The target was large ribosomal subunit protein uL24 from the Bacteroidota/Chlorobiota group.

Target sequence: MKLKIKKNDTVVVIAGNDKGKTGRVLEVIPDKMRILVEGINIRVKATRPNPNNQQGGLVHKEMPVHYSNVMLMDADKNPSRVGIRLSNKLDSKGKAIKVRYTKSNDKEI

Starting nanobody, numbered sequentially along the chain: EVQLVESGGGLVQTGDSLRLSCAASGSDLSSEAMAWFRQAPGKQRELVARVSSSGSTYYADFAKVRFTISRDTAKQTVYLQMSSLRPEDTAVYYCAVDYNDKDYWGQGTQVTVSS

In silico complex, binder last:
Amino acid sequence: MKLKIKKNDTVVVIAGNDKGKTGRVLEVIPDKMRILVEGINIRVKATRPNPNNQQGGLVHKEMPVHYSNVMLMDADKNPSRVGIRLSNKLDSKGKAIKVRYTKSNDKEI
Amino acid sequence: EVQLVESGGGLVQTGDSLRLSCAASGSDLSSEAMAWFRQAPGKQRELVARVSSSGSTYYADFAKVRFTISRDTAKQTVYLQMSSLRPEDTAVYYCAVDYNDKDYWGQGTQVTVSS
Repeated sequence: MKLKIKKNDTVVVIAGNDKGKTGRVLEVIPDKMRILVEGINIRVKATRPNPNNQQGGLVHKEMPVHYSNVMLMDADKNPSRVGIRLSNKLDSKGKAIKVRYTKSNDKEI
Repeated sequence: EVQLVESGGGLVQTGDSLRLSCAASGSDLSSEAMAWFRQAPGKQRELVARVSSSGSTYYADFAKVRFTISRDTAKQTVYLQMSSLRPEDTAVYYCAVDYNDKDYWGQGTQVTVSS
């Protein structure tokens, strides 16, 4: 399955401990069907002292979530599935350019 | 494998109407947007109309008044009702869909409008 969610999309978590929270996509990890979402799935890690951080301490870090646990937020702030469709524009080869759209309101992303 | 088969084209006179059909098979396309394109001799292929899974439509400017796209999801069929046909509507009309990141096109149906 090809991921339709891209960096900088706004998503809502639909399952798990963070259900209902929203955030911006920081990174897409296509090989693992996972994404990093700002403020979501934060894990606290203990760090050892090292030359760059002699005190060590606790670091908060977003951990990847599975693509199936989120939905894209449409322009009206509603969760939506993402569709792909052929646009009215052609690329340099004459092939119709594909665009993403939100199925909830049929608007191009 | 998705297959699209257009029908309903033919030779007609200026002012006539035609209804094109696109029968889809091979996969369930009920959640996908489907479109009609056309290509006149010596011109690039252009979008005519698009219909979403929800029934929302989009039309090119030349089609807005004279053409109507519709779909019958149970039959997996998309239609293009063309009225007030003009010689400049002469083209091969293609049905198209993007499914699983792959473009599927029919073989096309010829529409020829004589004066």

All structures and binding outcomes here were computed predictions, not measurements.

Carrying p.Arg50Trp in CDR2, the binder was predicted to bind less well than the starting design. Its Arg50 had rested against target Arg85 despite their like charges. Tryptophan removed that charge pairing but gave no reliable pose, so the loss could not be traced to particular contacts.

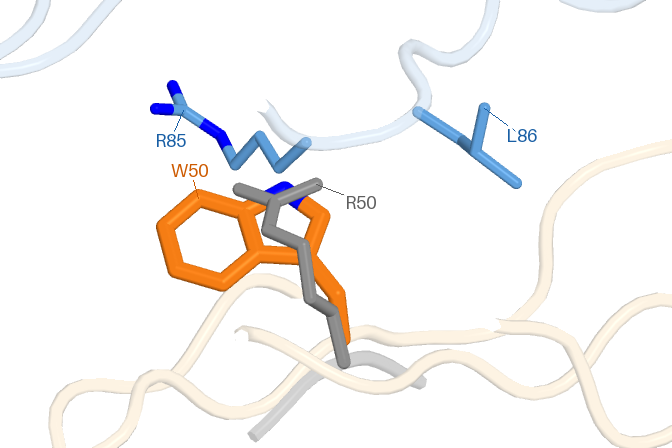
The p.Arg50Trp swap beside target Arg85 and Leu86, with the old side chain gray, the new one orange and target residues blue. In every panel, a dashed line is a polar contact in that particular model; only those that persist from model to model count as bonds in the text.

With p.Ser54Lys in CDR2, predicted binding stayed put. The binder's serine had hydrogen-bonded to target Asp106, whereas lysine reached the backbone of target Lys103 and Ser104. The exchange was apparently even, and serine stayed.

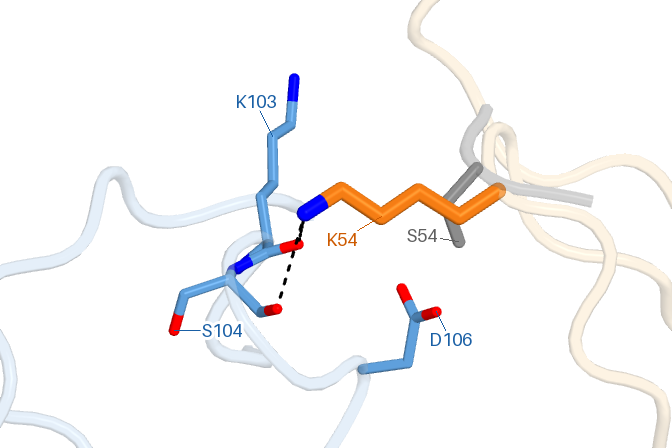
The p.Ser54Lys swap with target Lys103, Ser104 and Asp106.

In the screen, p.Asp101Gln in CDR3 was predicted to strengthen binding. The binder's aspartate had formed salt bridges with target Lys2 and Lys98. Glutamine gave these up, but lay against Lys2, hydrogen-bonded to its backbone and kept the backbone bond to Lys98. A longer, neutral amide seemed to fit here better than an acid, and this design became the incumbent.

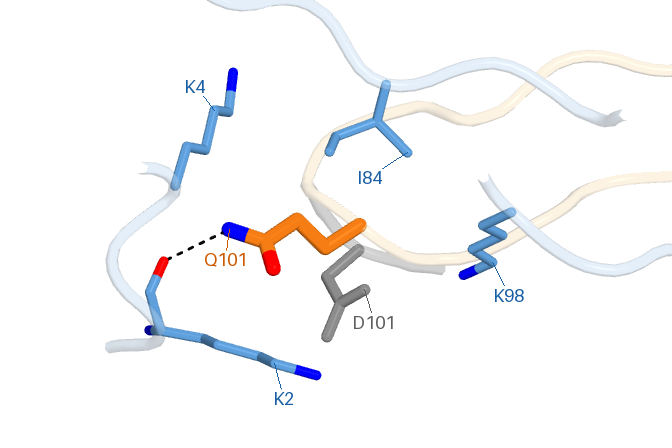
The p.Asp101Gln swap with target Lys2, Lys4, Ile84 and Lys98.

The computed verdict on p.Ser31Asp in CDR1 was beneficial. The binder's serine had offered only a backbone hydrogen bond to target Lys103. Aspartate kept it and added salt bridges to target Arg81 and Lys103, plausibly the source of the gain. The swap was carried forward.

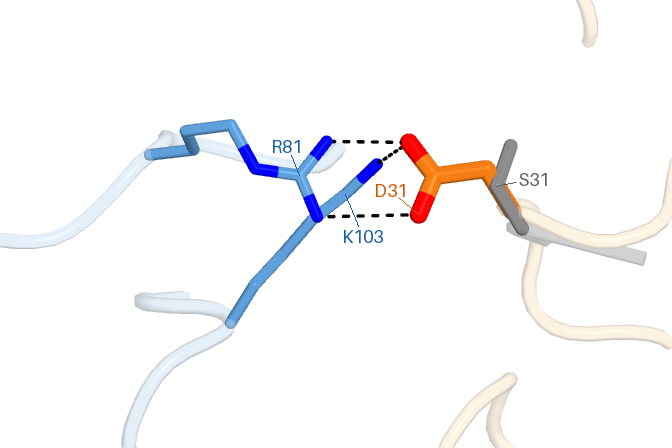
The p.Ser31Asp swap with target Arg81 and Lys103.

With p.Lys102Arg in CDR3, the binder matched the incumbent in predicted binding. Either side chain only grazed target Lys98, and the swap was not kept.

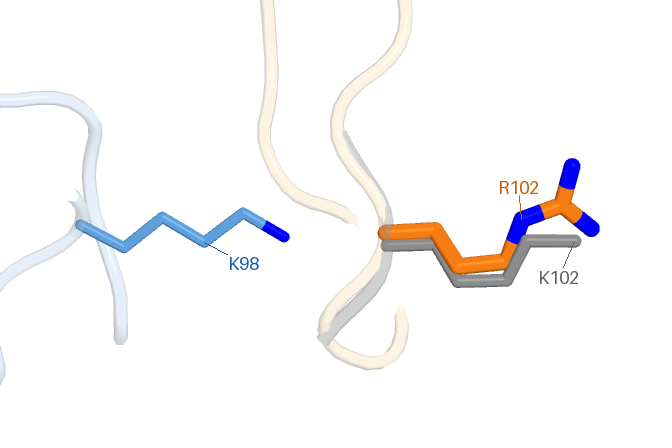
The p.Lys102Arg swap near target Lys98.

Predicted binding went down sharply with p.Arg50Lys. Lysine preserved the binder's positive charge, yet the contact with target Arg85 gave way to an uncertain pose. Arginine's flat guanidinium group can stack on another arginine, which might explain why neither lysine nor tryptophan replaced it, though the contacts could not establish this.

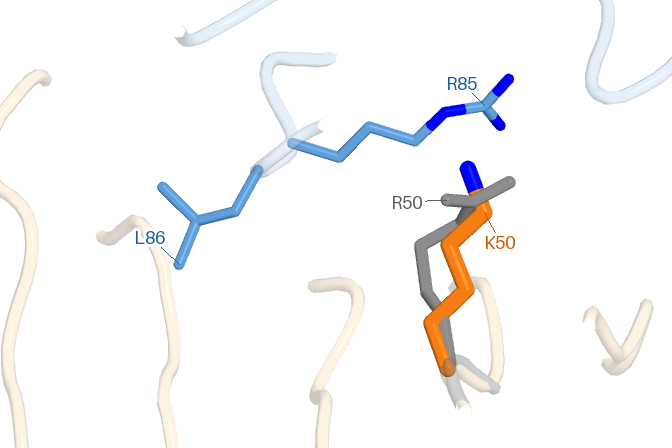
The p.Arg50Lys variant laid onto the earlier design's pose, with target Arg85 and Leu86.

The next step, p.Asp103Asn in CDR3, was predicted to weaken binding greatly. The binder's Asp103 had lain against target Lys98 and formed a salt bridge with it. Asparagine, similar in size but neutral, merely brushed that lysine and its surroundings. Binder Asp98 gained contact with target Leu86, but binder Gln101 lost its bond to the target's Lys2 backbone. The charge at binder position 103 therefore appeared to help hold the loop in place.

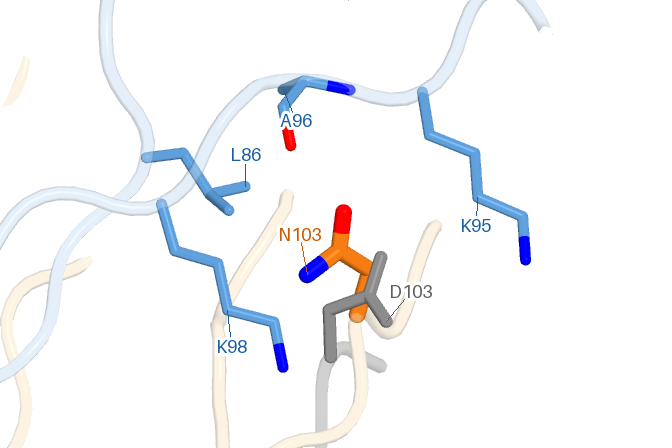
The p.Asp103Asn swap with target Leu86, Lys95, Ala96 and Lys98.

For p.Ser52Thr/p.Tyr58His/p.Gln101Asp, the predicted verdict was detrimental. Binder Thr52 hydrogen-bonded to target Asp106, which serine had only skimmed in this incumbent, while binder His58 lost tyrosine's faint contact with target Asn88. Binder Asp101 regained a salt bridge to target Lys98 but dropped glutamine's backbone bonds. The loss agreed with the earlier preference for glutamine, although the CDR2 swaps may have contributed.

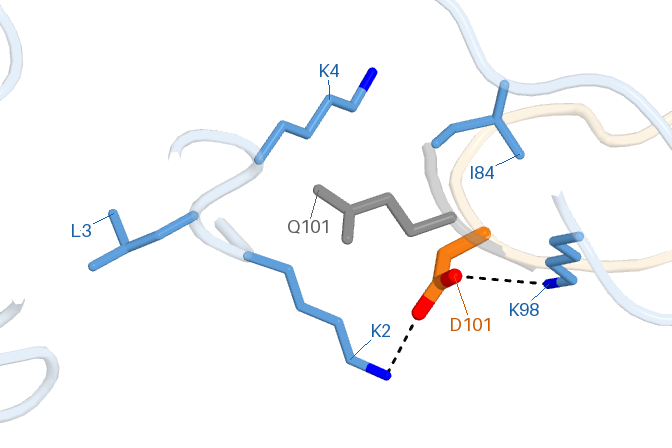
The p.Gln101Asp swap with target Lys2, Leu3, Lys4, Ile84 and Lys98.

Carrying p.Ser56Thr in CDR2, the binder was essentially unchanged in predicted binding. Threonine preserved the hydrogen bond to target Asp106 and packed against it, with no clear benefit. The incumbent stood.

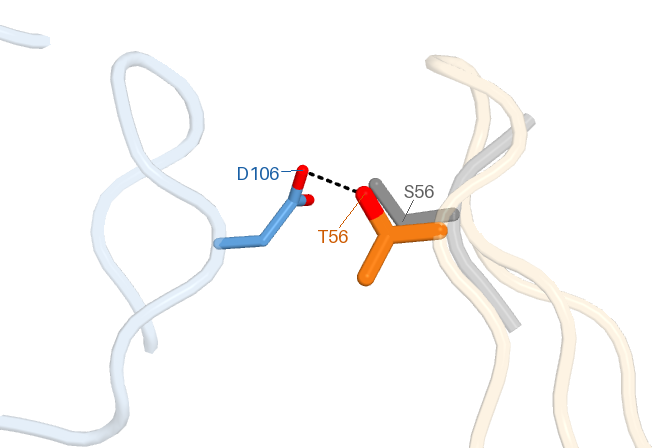
The p.Ser56Thr swap with target Asp106.

With p.Asp31Lys, predicted binding fell steeply. The binder's aspartate had paired with target Arg81 and Lys103, and the lysine variant found no dependable pose. Repulsion from this basic patch was the likely cause, consistent with acid outperforming serine and serine outperforming base.

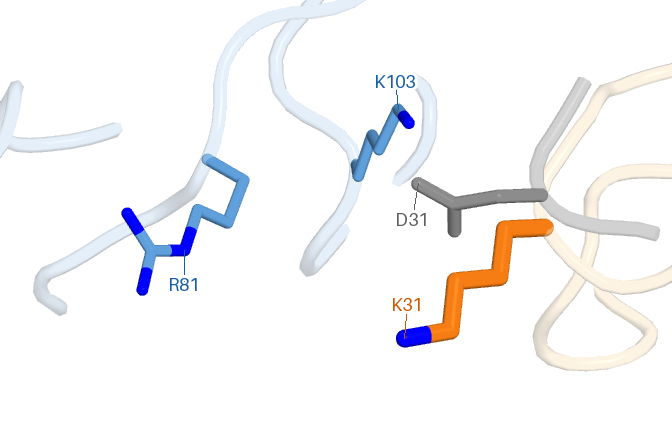
The p.Asp31Lys swap with target Arg81 and Lys103.

The combination p.Ser53Gly/p.Ser56Thr/p.Asp98Val was predicted to strengthen binding greatly, and it became the incumbent. Binder position 53 made no lasting contact before or after, and binder Thr56 again bonded to and packed against target Asp106. In CDR3, Asp98 had touched target Ile84 and formed a salt bridge with target Lys98. Valine gave up the charge and nestled against target Ile84, Arg85, Leu86 and Lys98.

Elsewhere, binder Glu32 gained a salt bridge to target Lys103, binder Ala33 met target Arg85, and binder Gln101 reached target Lys4. A branched hydrophobic side chain plausibly suited this largely nonpolar stretch of strand better than an acid. Valine was never tested alone, however, so the gain belonged to the combination.

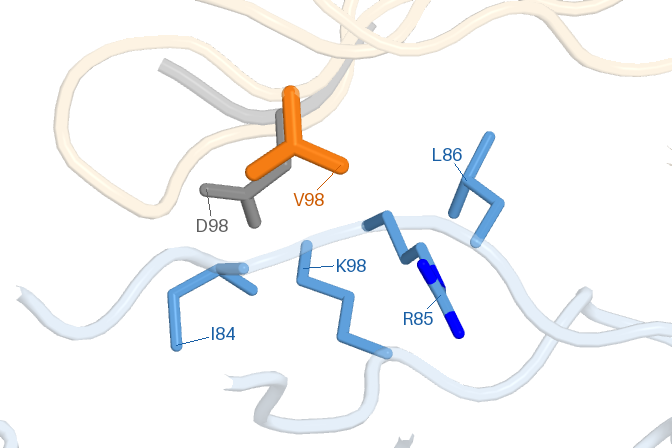
The p.Asp98Val swap with target Ile84, Arg85, Leu86 and Lys98.

On the new incumbent, the computed verdict on p.Ser54Lys was inconsequential. The binder traded its serine's bond to target Asp106 for one to the backbone of target Ser104, and its Trp105 lost contact with target Ala96. Serine was retained.

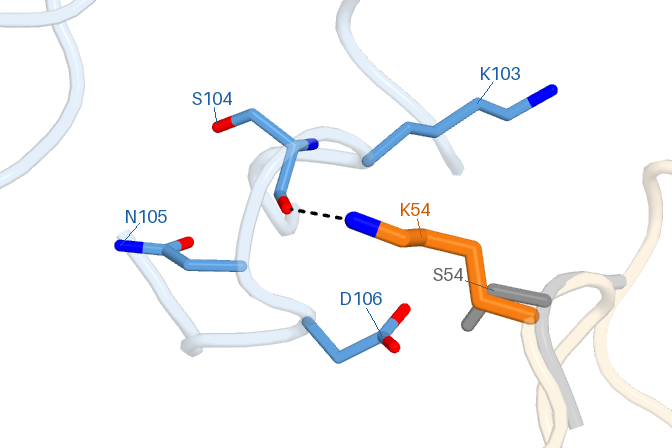
The p.Ser54Lys swap with target Lys103, Ser104, Asn105 and Asp106.

Carrying p.Lys102Arg, the binder was again level with the incumbent in predicted binding. Both residues stayed at the fringe of target Lys98, and the binder kept its lysine.

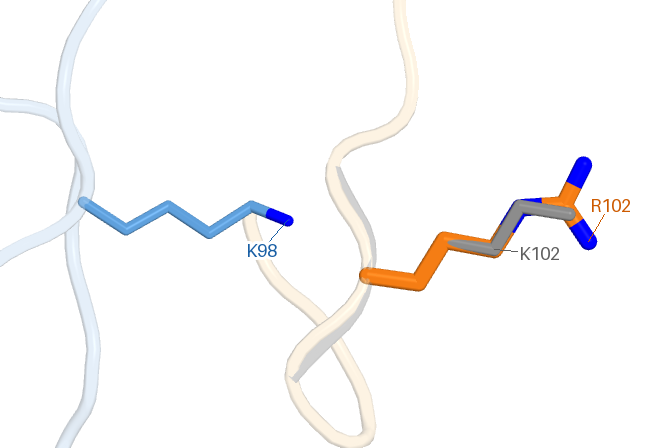
The p.Lys102Arg swap beside target Lys98.

Predicted binding went down with p.Ser52Pro. The binder's Ser52 hydrogen-bonded to target Asp106 in this incumbent, but proline, lacking a donor, hardly reached it. Binder Asp31 and Glu32 also lost interactions with target Lys103, as did binder Ala33 with target Arg85, suggesting that the disturbance spread to CDR1.

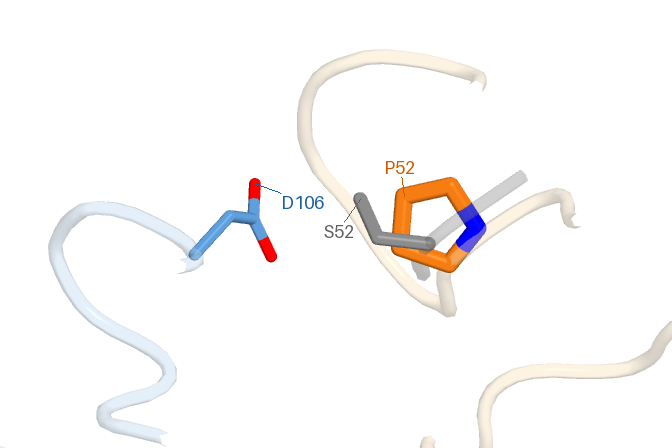
The p.Ser52Pro swap with target Asp106.

In the screen, p.Asp31Ser/p.Gln101Asp/p.Asp103Leu was predicted to weaken binding greatly. Binder Ser31 lost the salt bridges to target Arg81 and Lys103. Binder Asp101 paired with target Lys2 and Lys98 in place of glutamine's packing and its bond to the Lys2 backbone. Binder Leu103 touched target Leu86 but abandoned the salt bridge to Lys98. New CDR2 contacts with target Asn88 evidently did not compensate. Each swap removed a residue favored in earlier steps, and their shares could not be separated.

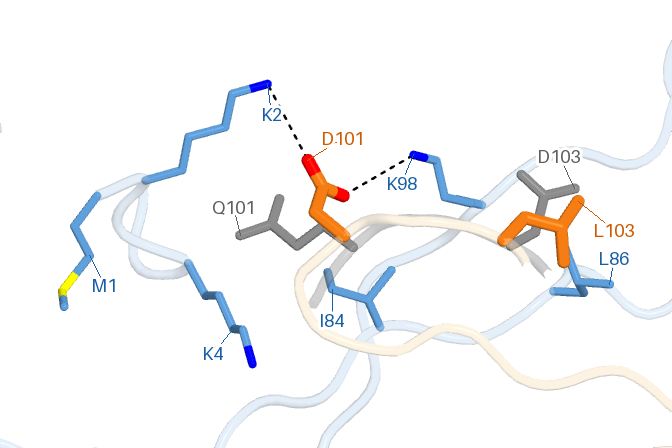
The p.Gln101Asp/p.Asp103Leu swaps with target Met1, Lys2, Lys4, Ile84, Leu86 and Lys98.

For p.Asn100Asp in CDR3, the predicted verdict was neutral. Neither residue held a contact with the target, so the added acid had no partner. Binder Trp105 slipped off target Ala96 without evident cost, and the incumbent remained.

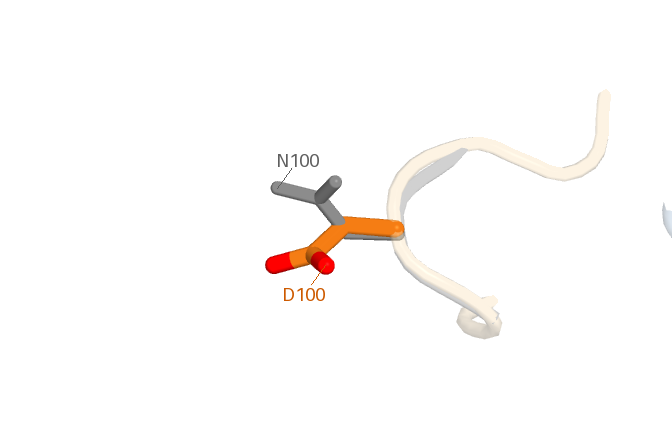
The p.Asn100Asp swap, with no target residue close enough to draw.

Carrying p.Ser52Arg/p.Val98Tyr/p.Gln101Tyr, the binder was severely impaired in predicted binding relative to the incumbent. Its Arg52 replaced serine's hydrogen bond with a salt bridge and backbone bond to target Asp106 and touched target Tyr101, but came close to the positive target Arg85. Binder Tyr98 lost valine's contact with Arg85, while binder Tyr101 lost the bond to the target's Lys2 backbone and the contact with Lys4. Binder Glu32, Phe37 and Gln44 also shed contacts. The bulkier residues may have shifted the fit, but none could be blamed individually.

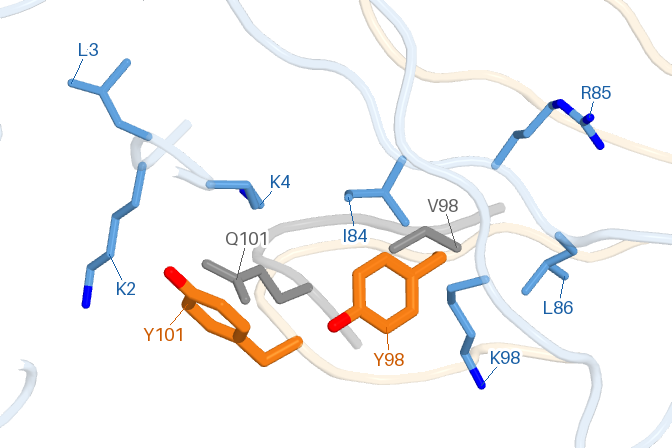
The p.Val98Tyr/p.Gln101Tyr swaps with target Lys2, Leu3, Lys4, Ile84, Arg85, Leu86 and Lys98.

The best design overall carried p.Ser31Asp/p.Ser53Gly/p.Ser56Thr/p.Asp98Val/p.Asp101Gln. It was predicted to bind far better than the start, with moderate confidence in the modelled interface.

Final sequence: EVQLVESGGGLVQTGDSLRLSCAASGSDLSDEAMAWFRQAPGKQRELVARVSGSGTTYYADFAKVRFTISRDTAKQTVYLQMSSLRPEDTAVYYCAVVYNQKDYWGQGTQVTVSS

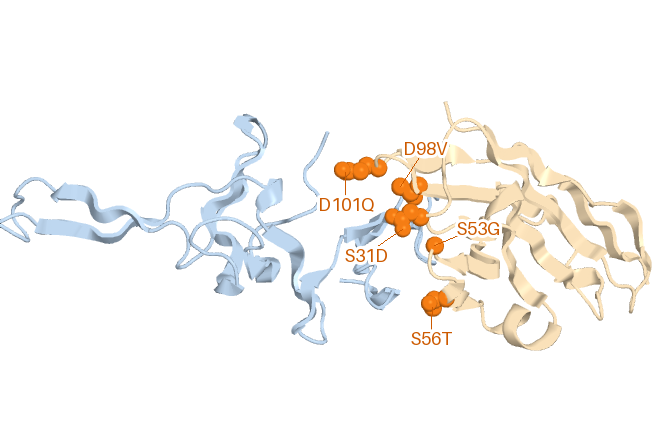
The whole final complex, with the target pale blue, the binder pale orange and side chains that differ from the start as orange spheres.

The predictions favored acids at selected binder positions: Asp31 facing target Arg81 and Lys103, supported by Glu32, and Asp103 facing target Lys98. Yet this basic target did not reward acid everywhere. Neutral glutamine was preferred at binder position 101, against target Lys2 and Lys4, and the best design placed a compact hydrophobic valine at position 98, against target Ile84 to Leu86.

The modelled interface also relied on binder Arg50 beside target Arg85, with small hydroxyl side chains at binder positions 52, 54 and 56 around target Asp106. The framework's Phe37 and Trp105 covered target Leu86 and Ala96, while its Gln44 and Leu47 met target Leu90 and Asn88, respectively; none of these framework residues was varied. Binder positions 54, 56, 100 and 102 tolerated the swaps tried. The predictions argued against replacing binder Arg50, putting a positive charge at 31, neutralizing 103 or placing proline at 52, and more tentatively against adding bulk at 52, 98 and 101 together.